Scientist: What is the starting design, and how does it sit on its target?

The target, a bacterial nucleotidyltransferase family protein: MTTVAIPSWNAQGAIPPINESSPTADRSPYRVALTDLVLRFSTTAERCRILDGLLRFRAELHRLGLTRGFQWLDGSFLEHIEALENRPPRDVDVVTFVDVPPSFQPNSRDLLFFDHDWVKQHFLVDSYLVELGLPPDELVALSAYWYSLWSHRRSQLWKGYLQITLSPDEDERARAHLPLNP

The starting minibinder: MDSILEELEEELKEAVSEEAKKAFKLLIKLIKKMIKTAGTEKGRKDAEEAKKQVKKLLKEADWSKFTDEEIAAFARGLRVINMLYHMAKRR

Colleague: All structures and outcomes here are computed, and no binding has been measured. The binder ends at residue 91, so residues numbered 100 or higher are the target's. The binder's fourth helix runs from Pro106 and Leu111, past Phe114, to Tyr145 and Trp146. Its third helix offers lysines to Asp117, and its N-terminus hydrogen-bonds to Glu138.

Scientist: What does Ile71→Thr/Ala72→Met do?

Colleague: It is predicted to weaken binding greatly. Ile71, in the fourth helix, touches Pro106, Asn107, Ser108 and Leu111, whereas the smaller, more polar threonine keeps only Leu111. Met72 adds Phe104, which apparently does not compensate. The start remains the incumbent, the best design so far.

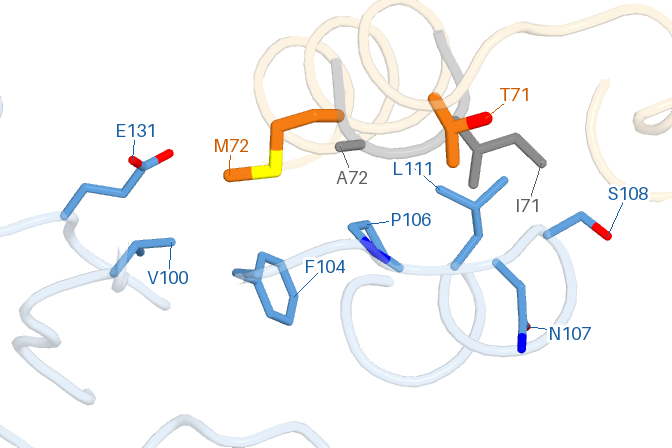
Ile71→Thr/Ala72→Met near Phe104, Pro106 and Leu111, with old side chains gray, new ones orange and target residues blue. Here and below, any dashes link polar atoms that lie close in one sampled model; some don't hold up in repeat predictions, and the text doesn't count them.

Scientist: And Leu78→Gln/Met83→Asn, further along that helix?

Colleague: This variant comes out ahead in the prediction and becomes the incumbent. Gln78 keeps leucine's contact with Phe114 and adds a hydrogen bond to the Leu111 backbone. Asn83 trades methionine's contact with Trp146 for a hydrogen bond to the Leu129 backbone. Amides suit exposed backbone groups, though either mutation could carry the gain.

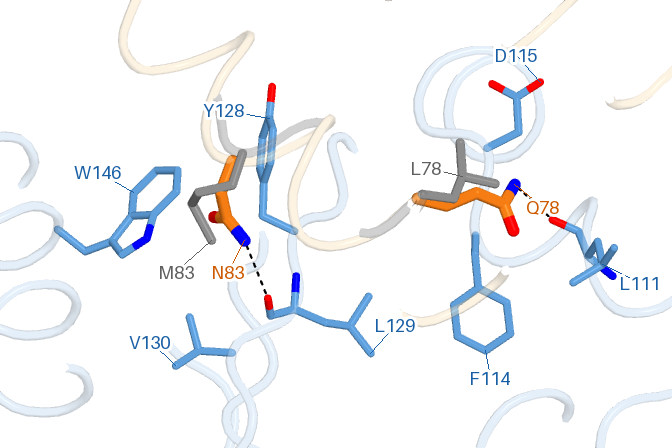
Leu78→Gln/Met83→Asn with Leu111, Phe114, Leu129 and Trp146.

Scientist: How about Lys55→Gly/Arg90→Leu?

Colleague: Predicted affinity is lower, so the incumbent stays. Glycine gives up Lys55's salt bridges to Asp115 and Asp117, and may loosen the third helix. Near the C-terminus, Leu90 still touches Leu149 and removes a positive charge beside Arg154, but any relief seems outweighed.

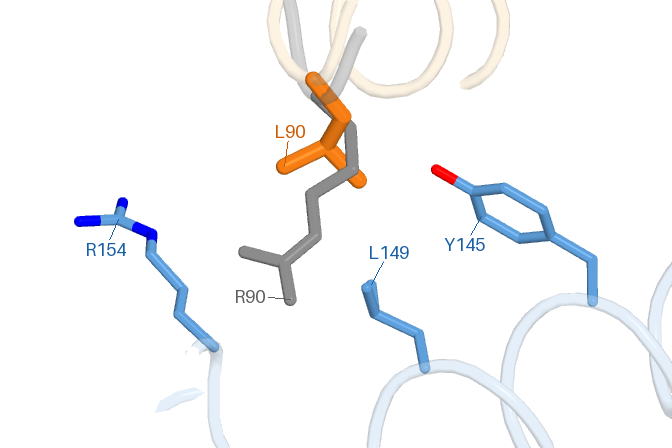
Arg90→Leu near Tyr145, Leu149 and Arg154.

Scientist: What happens with Leu58→Val/Asn83→Met?

Colleague: Predicted binding is about the same, and neither mutation is kept. In the third helix, Leu58 rests against Leu111 and Asp115, while valine only grazes Leu111. Met83 exchanges the backbone hydrogen bond for contacts with Leu142 and Trp146. Position 83 may accept either chemistry, unless the two effects cancel.

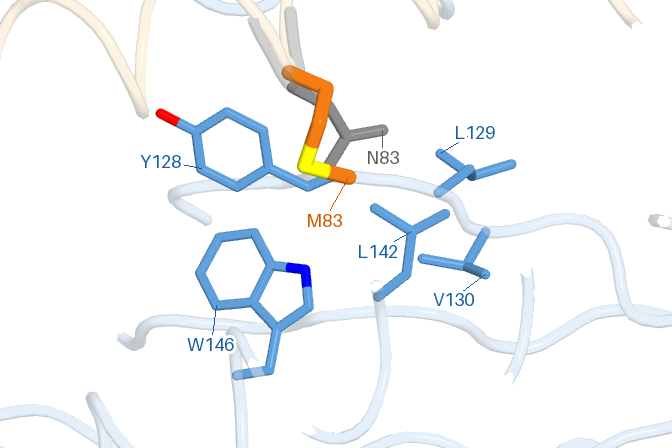
Asn83→Met among Leu129, Leu142 and Trp146.

Scientist: What about Ala75→Met/Gln78→Phe?

Colleague: Expect a much weaker binder, so the incumbent holds. Met75 extends alanine's Phe114 contact to Pro106 and Leu111. Phe78 touches Phe114 and Asp115 but cannot make glutamine's hydrogen bond. That loss, or crowding in the middle of the interface, could be responsible.

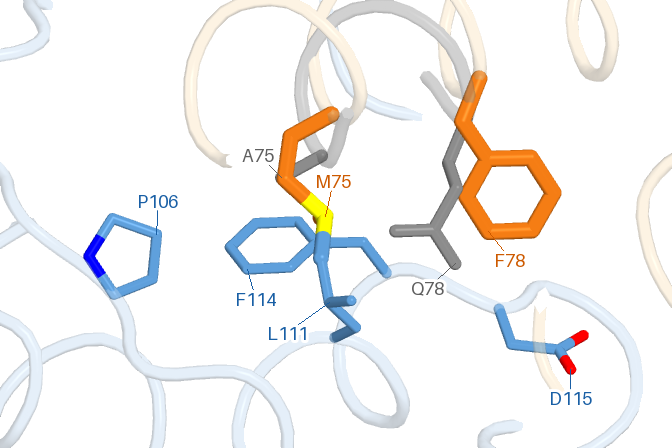
Ala75→Met/Gln78→Phe against Pro106, Leu111, Phe114 and Asp115.

Scientist: And Lys51→Glu/Arg90→Lys?

Colleague: It falls behind in the prediction and is dropped. The third helix's salt bridge from Lys51 to Asp117 becomes a meeting of negative charges, a plausible cause. Lys90 also leaves Leu149 and the vicinity of Arg154, just brushing Tyr145.

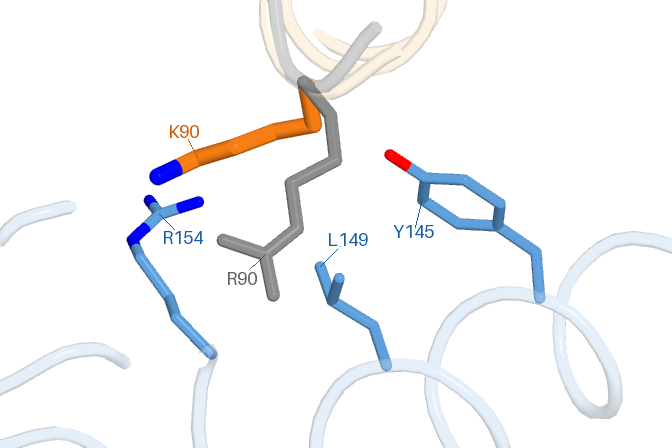
Arg90→Lys beside Tyr145, Leu149 and Arg154.

Scientist: How does Lys55→Arg/Met87→Leu fare?

Colleague: The pair is predicted to weaken binding and is set aside. Lys55 bridges Asp115 and Asp117, but arginine engages only Asp115, so charge alone may not suffice. Leu87, in the fourth helix, touches Tyr145 as methionine does.

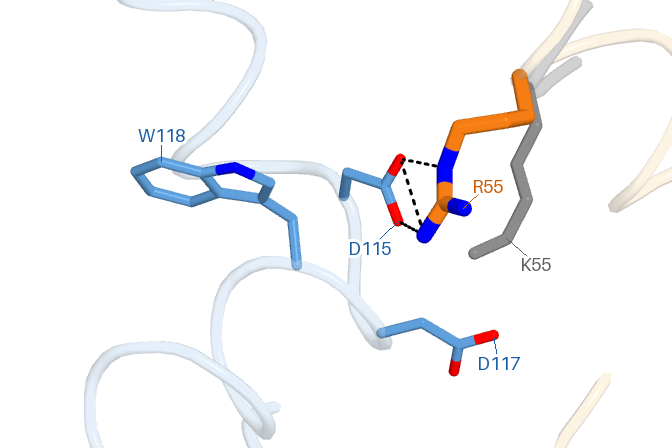
Lys55→Arg near Asp115 and Asp117.

Scientist: What of Leu58→His/Ala72→Phe?

Colleague: Predicted affinity drops, leaving the incumbent in place. His58 keeps Leu111, loses Asp115, reaches Leu112 and hydrogen-bonds to the Ser108 backbone. Phe72 meets Val100 and Phe104 instead of Pro106, and Ile71 loses Ser108. These contacts don't clearly explain the decline.

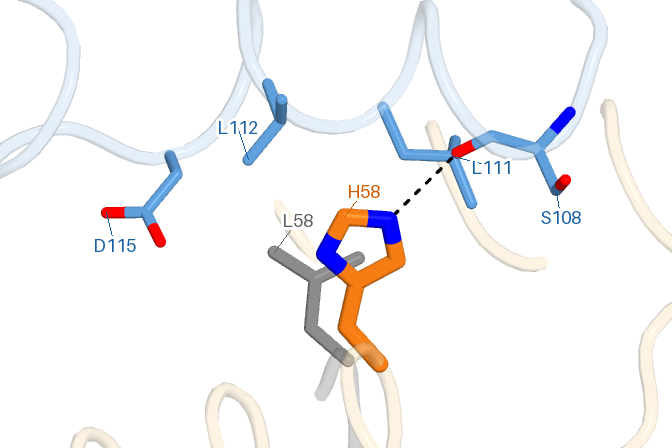
Leu58→His with Ser108, Leu111, Leu112 and Asp115.

Scientist: And Ser3→Leu/His86→Glu?

Colleague: This comes out far behind in the prediction and is discarded. At the start of the first helix, Leu3 keeps Pro135 but loses serine's hydrogen bonds to Glu138. His86 nestles among Tyr128, Tyr145 and Trp146, hydrogen-bonding to Tyr145. Glutamate still makes hydrogen bonds there, but a negative charge may suit these rings poorly.

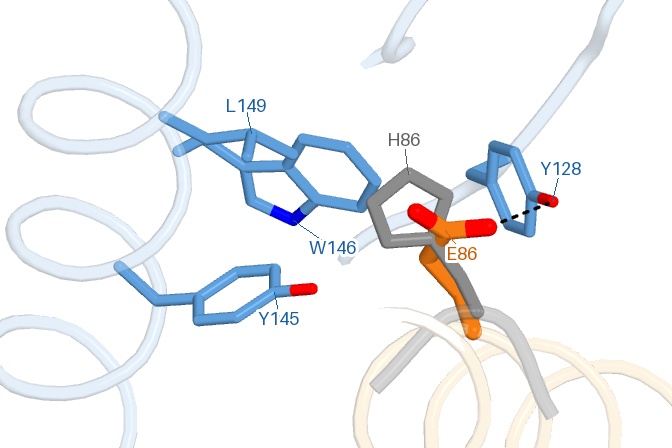
His86→Glu among Tyr128, Tyr145 and Trp146.

Scientist: What does Leu58→Met/Phe74→Trp change?

Colleague: Predicted affinity hardly moves, and the incumbent stands. Met58 keeps Leu111 while losing Asp115. In the fourth helix, Trp74 touches Leu111 just as phenylalanine does, its larger ring finding no new partner.

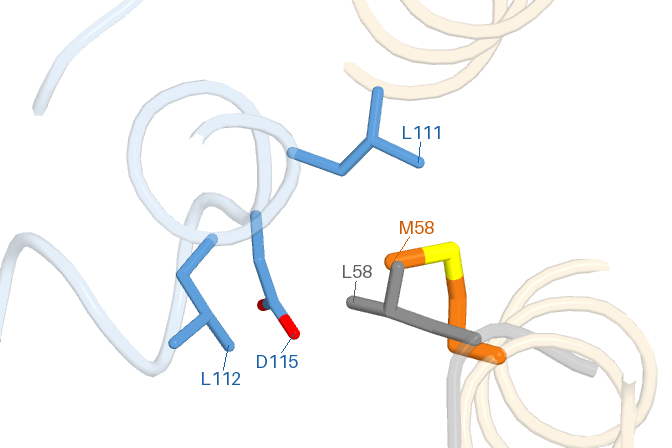
Leu58→Met near Leu111, Leu112 and Asp115.

Scientist: How about Ala72→Lys/Arg79→Phe?

Colleague: This is expected to be a stronger binder, and it becomes the incumbent. Lys72 leaves Pro106 to lie against Phe104 and hydrogen-bond to the Pro102 backbone. Phe79 forfeits arginine's salt bridge to Glu131, but touches that residue along with Phe104, Phe114 and Leu129. Asn83 also gains a hydrogen bond to Trp146. An aromatic ring plausibly suits this largely hydrophobic patch, though neither mutation is isolated.

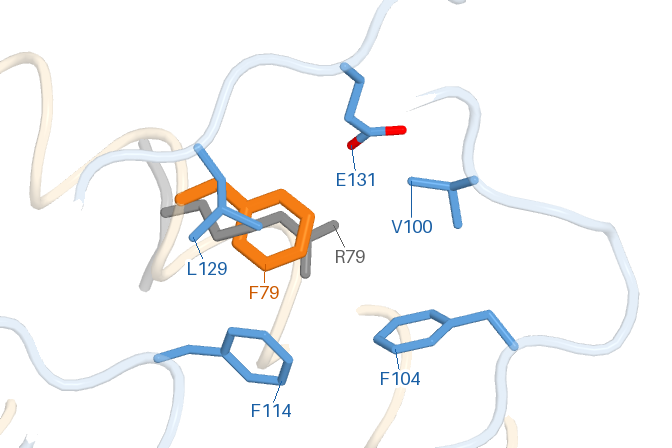
Arg79→Phe among Phe104, Phe114, Leu129 and Glu131.

Scientist: And Asp2→Glu/Asp46→Ala?

Colleague: The prediction is essentially level, so neither is adopted. Either acid at position 2 only skims Glu138, and position 46, in the third helix, has no lasting target contact before or after.

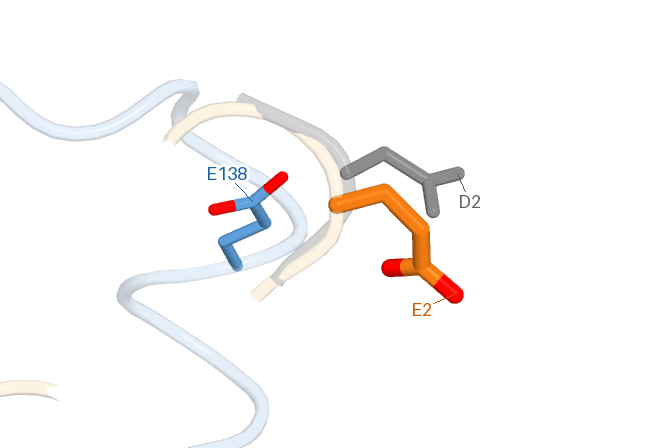
Asp2→Glu beside Glu138.

Scientist: What about Asp2→Glu/Arg91→Gln?

Colleague: Expected binding is much the same, and so the incumbent remains. Glu2 again stays at the fringe of Glu138. The terminal Arg91 has only a glancing contact with Arg154, which glutamine lacks.

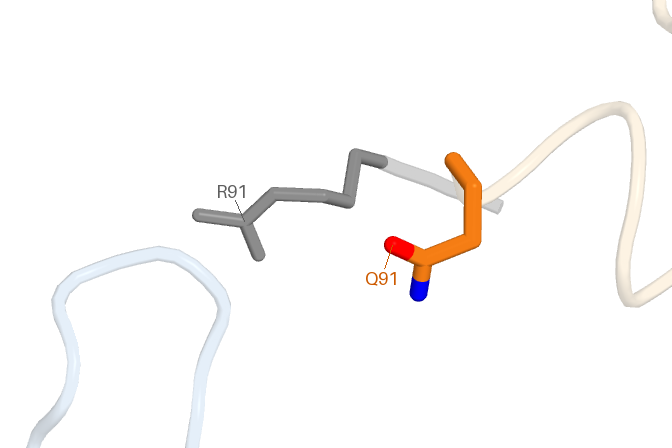
Arg91→Gln, with the old binder laid onto the new pose and no target residue close enough to draw.

Scientist: How does Ala75→Glu/Gln78→Met do?

Colleague: Predicted affinity is far lower, and the variant is dropped. Glu75 adds Leu111 to alanine's Phe104 and Phe114 contacts, placing a charge among hydrophobic groups. Met78 keeps Phe114 and reaches Asp115, but loses the Leu111 hydrogen bond. As with Ala75→Met/Gln78→Phe, position 75 grows while that bond disappears, so their effects can't be separated.

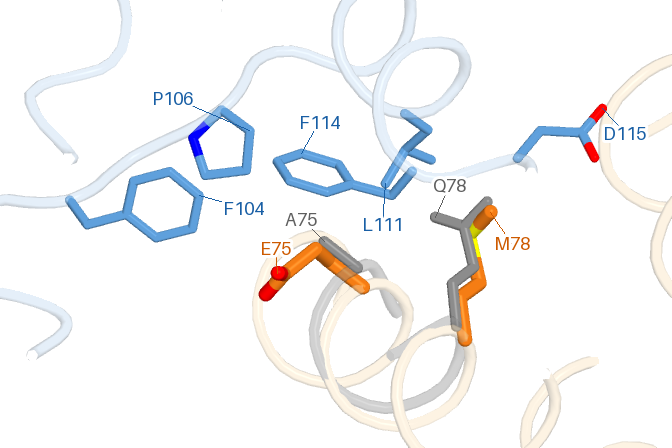
Ala75→Glu/Gln78→Met against Phe104, Leu111, Phe114 and Asp115.

Scientist: And Ile71→Gln/Phe74→Leu?

Colleague: The model predicts weaker binding, so neither carries forward. Gln71 hydrogen-bonds to the Ser108 backbone but abandons Pro106, Asn107 and Leu111. Leu74 scarcely reaches Leu111, which phenylalanine covers. Both probably thin the hydrophobic contact there.

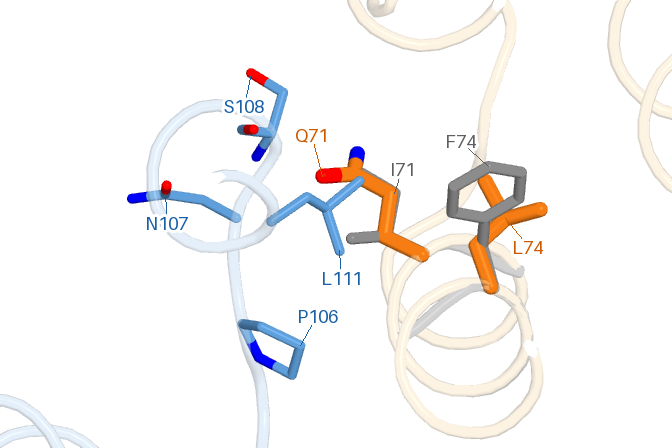
Ile71→Gln/Phe74→Leu near Pro106, Asn107, Ser108 and Leu111.

Scientist: What does Glu6→Lys/Ile28→Ala do?

Colleague: Predicted binding is about unchanged, and the incumbent stays. These positions, in the first and second helices, make no persistent target contact with either side chain.

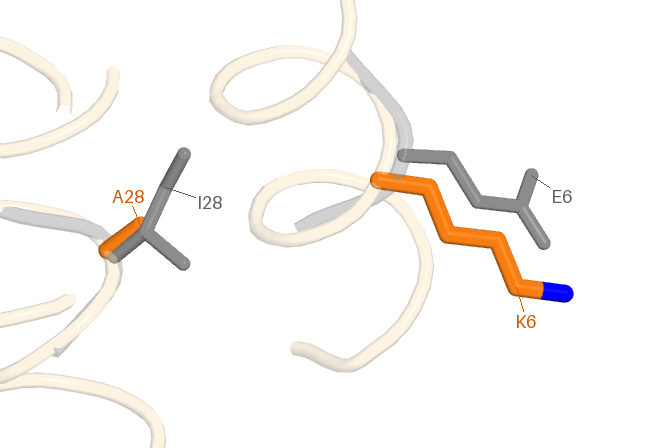
Glu6→Lys/Ile28→Ala, with no target residue close enough to draw.

Scientist: Which design is best overall?

Colleague: The one carrying Ala72→Lys/Leu78→Gln/Arg79→Phe/Met83→Asn. It is predicted to bind more strongly than the start, with a confidently modelled interface.

Its sequence: MDSILEELEEELKEAVSEEAKKAFKLLIKLIKKMIKTAGTEKGRKDAEEAKKQVKKLLKEADWSKFTDEEIKAFARGQFVINNLYHMAKRR

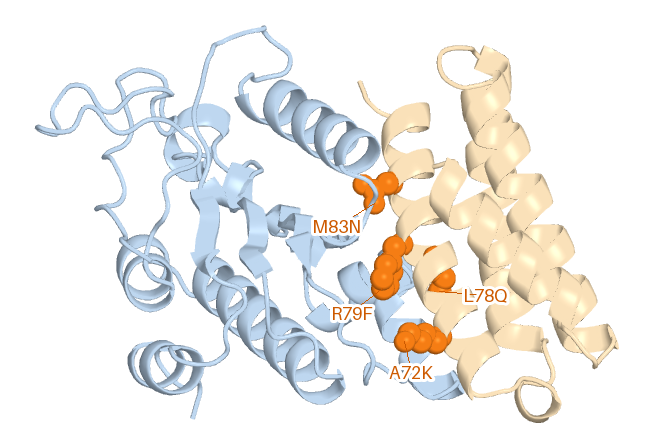
The final complex, target pale blue and binder pale orange, with side chains that differ from the start as orange spheres.

Scientist: So what does this target want from a binder?

Colleague: The predictions favor a fourth helix that combines hydrophobic contact with hydrogen bonds to the target's backbone, though paired mutations make individual roles inferences. That means Ile71 and a large aromatic at 74 over Leu111, a small Ala75, Phe79 beside Phe104 and Phe114, and His86 among the aromatic rings. Lys72 and Gln78 supply hydrogen bonds, while 83 appears to take asparagine or methionine. Elsewhere, they favor lysines at 51 and 55 facing the aspartates, Ser3 at Glu138, and an aliphatic or methionine side chain at 58.

They disfavor polar replacements at 71, enlarging 75 while removing Gln78, acids at 51 or 86, and losing the bridge from 55 to Asp117. Extra contacts alone do not ensure higher predicted affinity, and the peripheral changes at 2, 6, 28, 46 and 91 offer no apparent gain.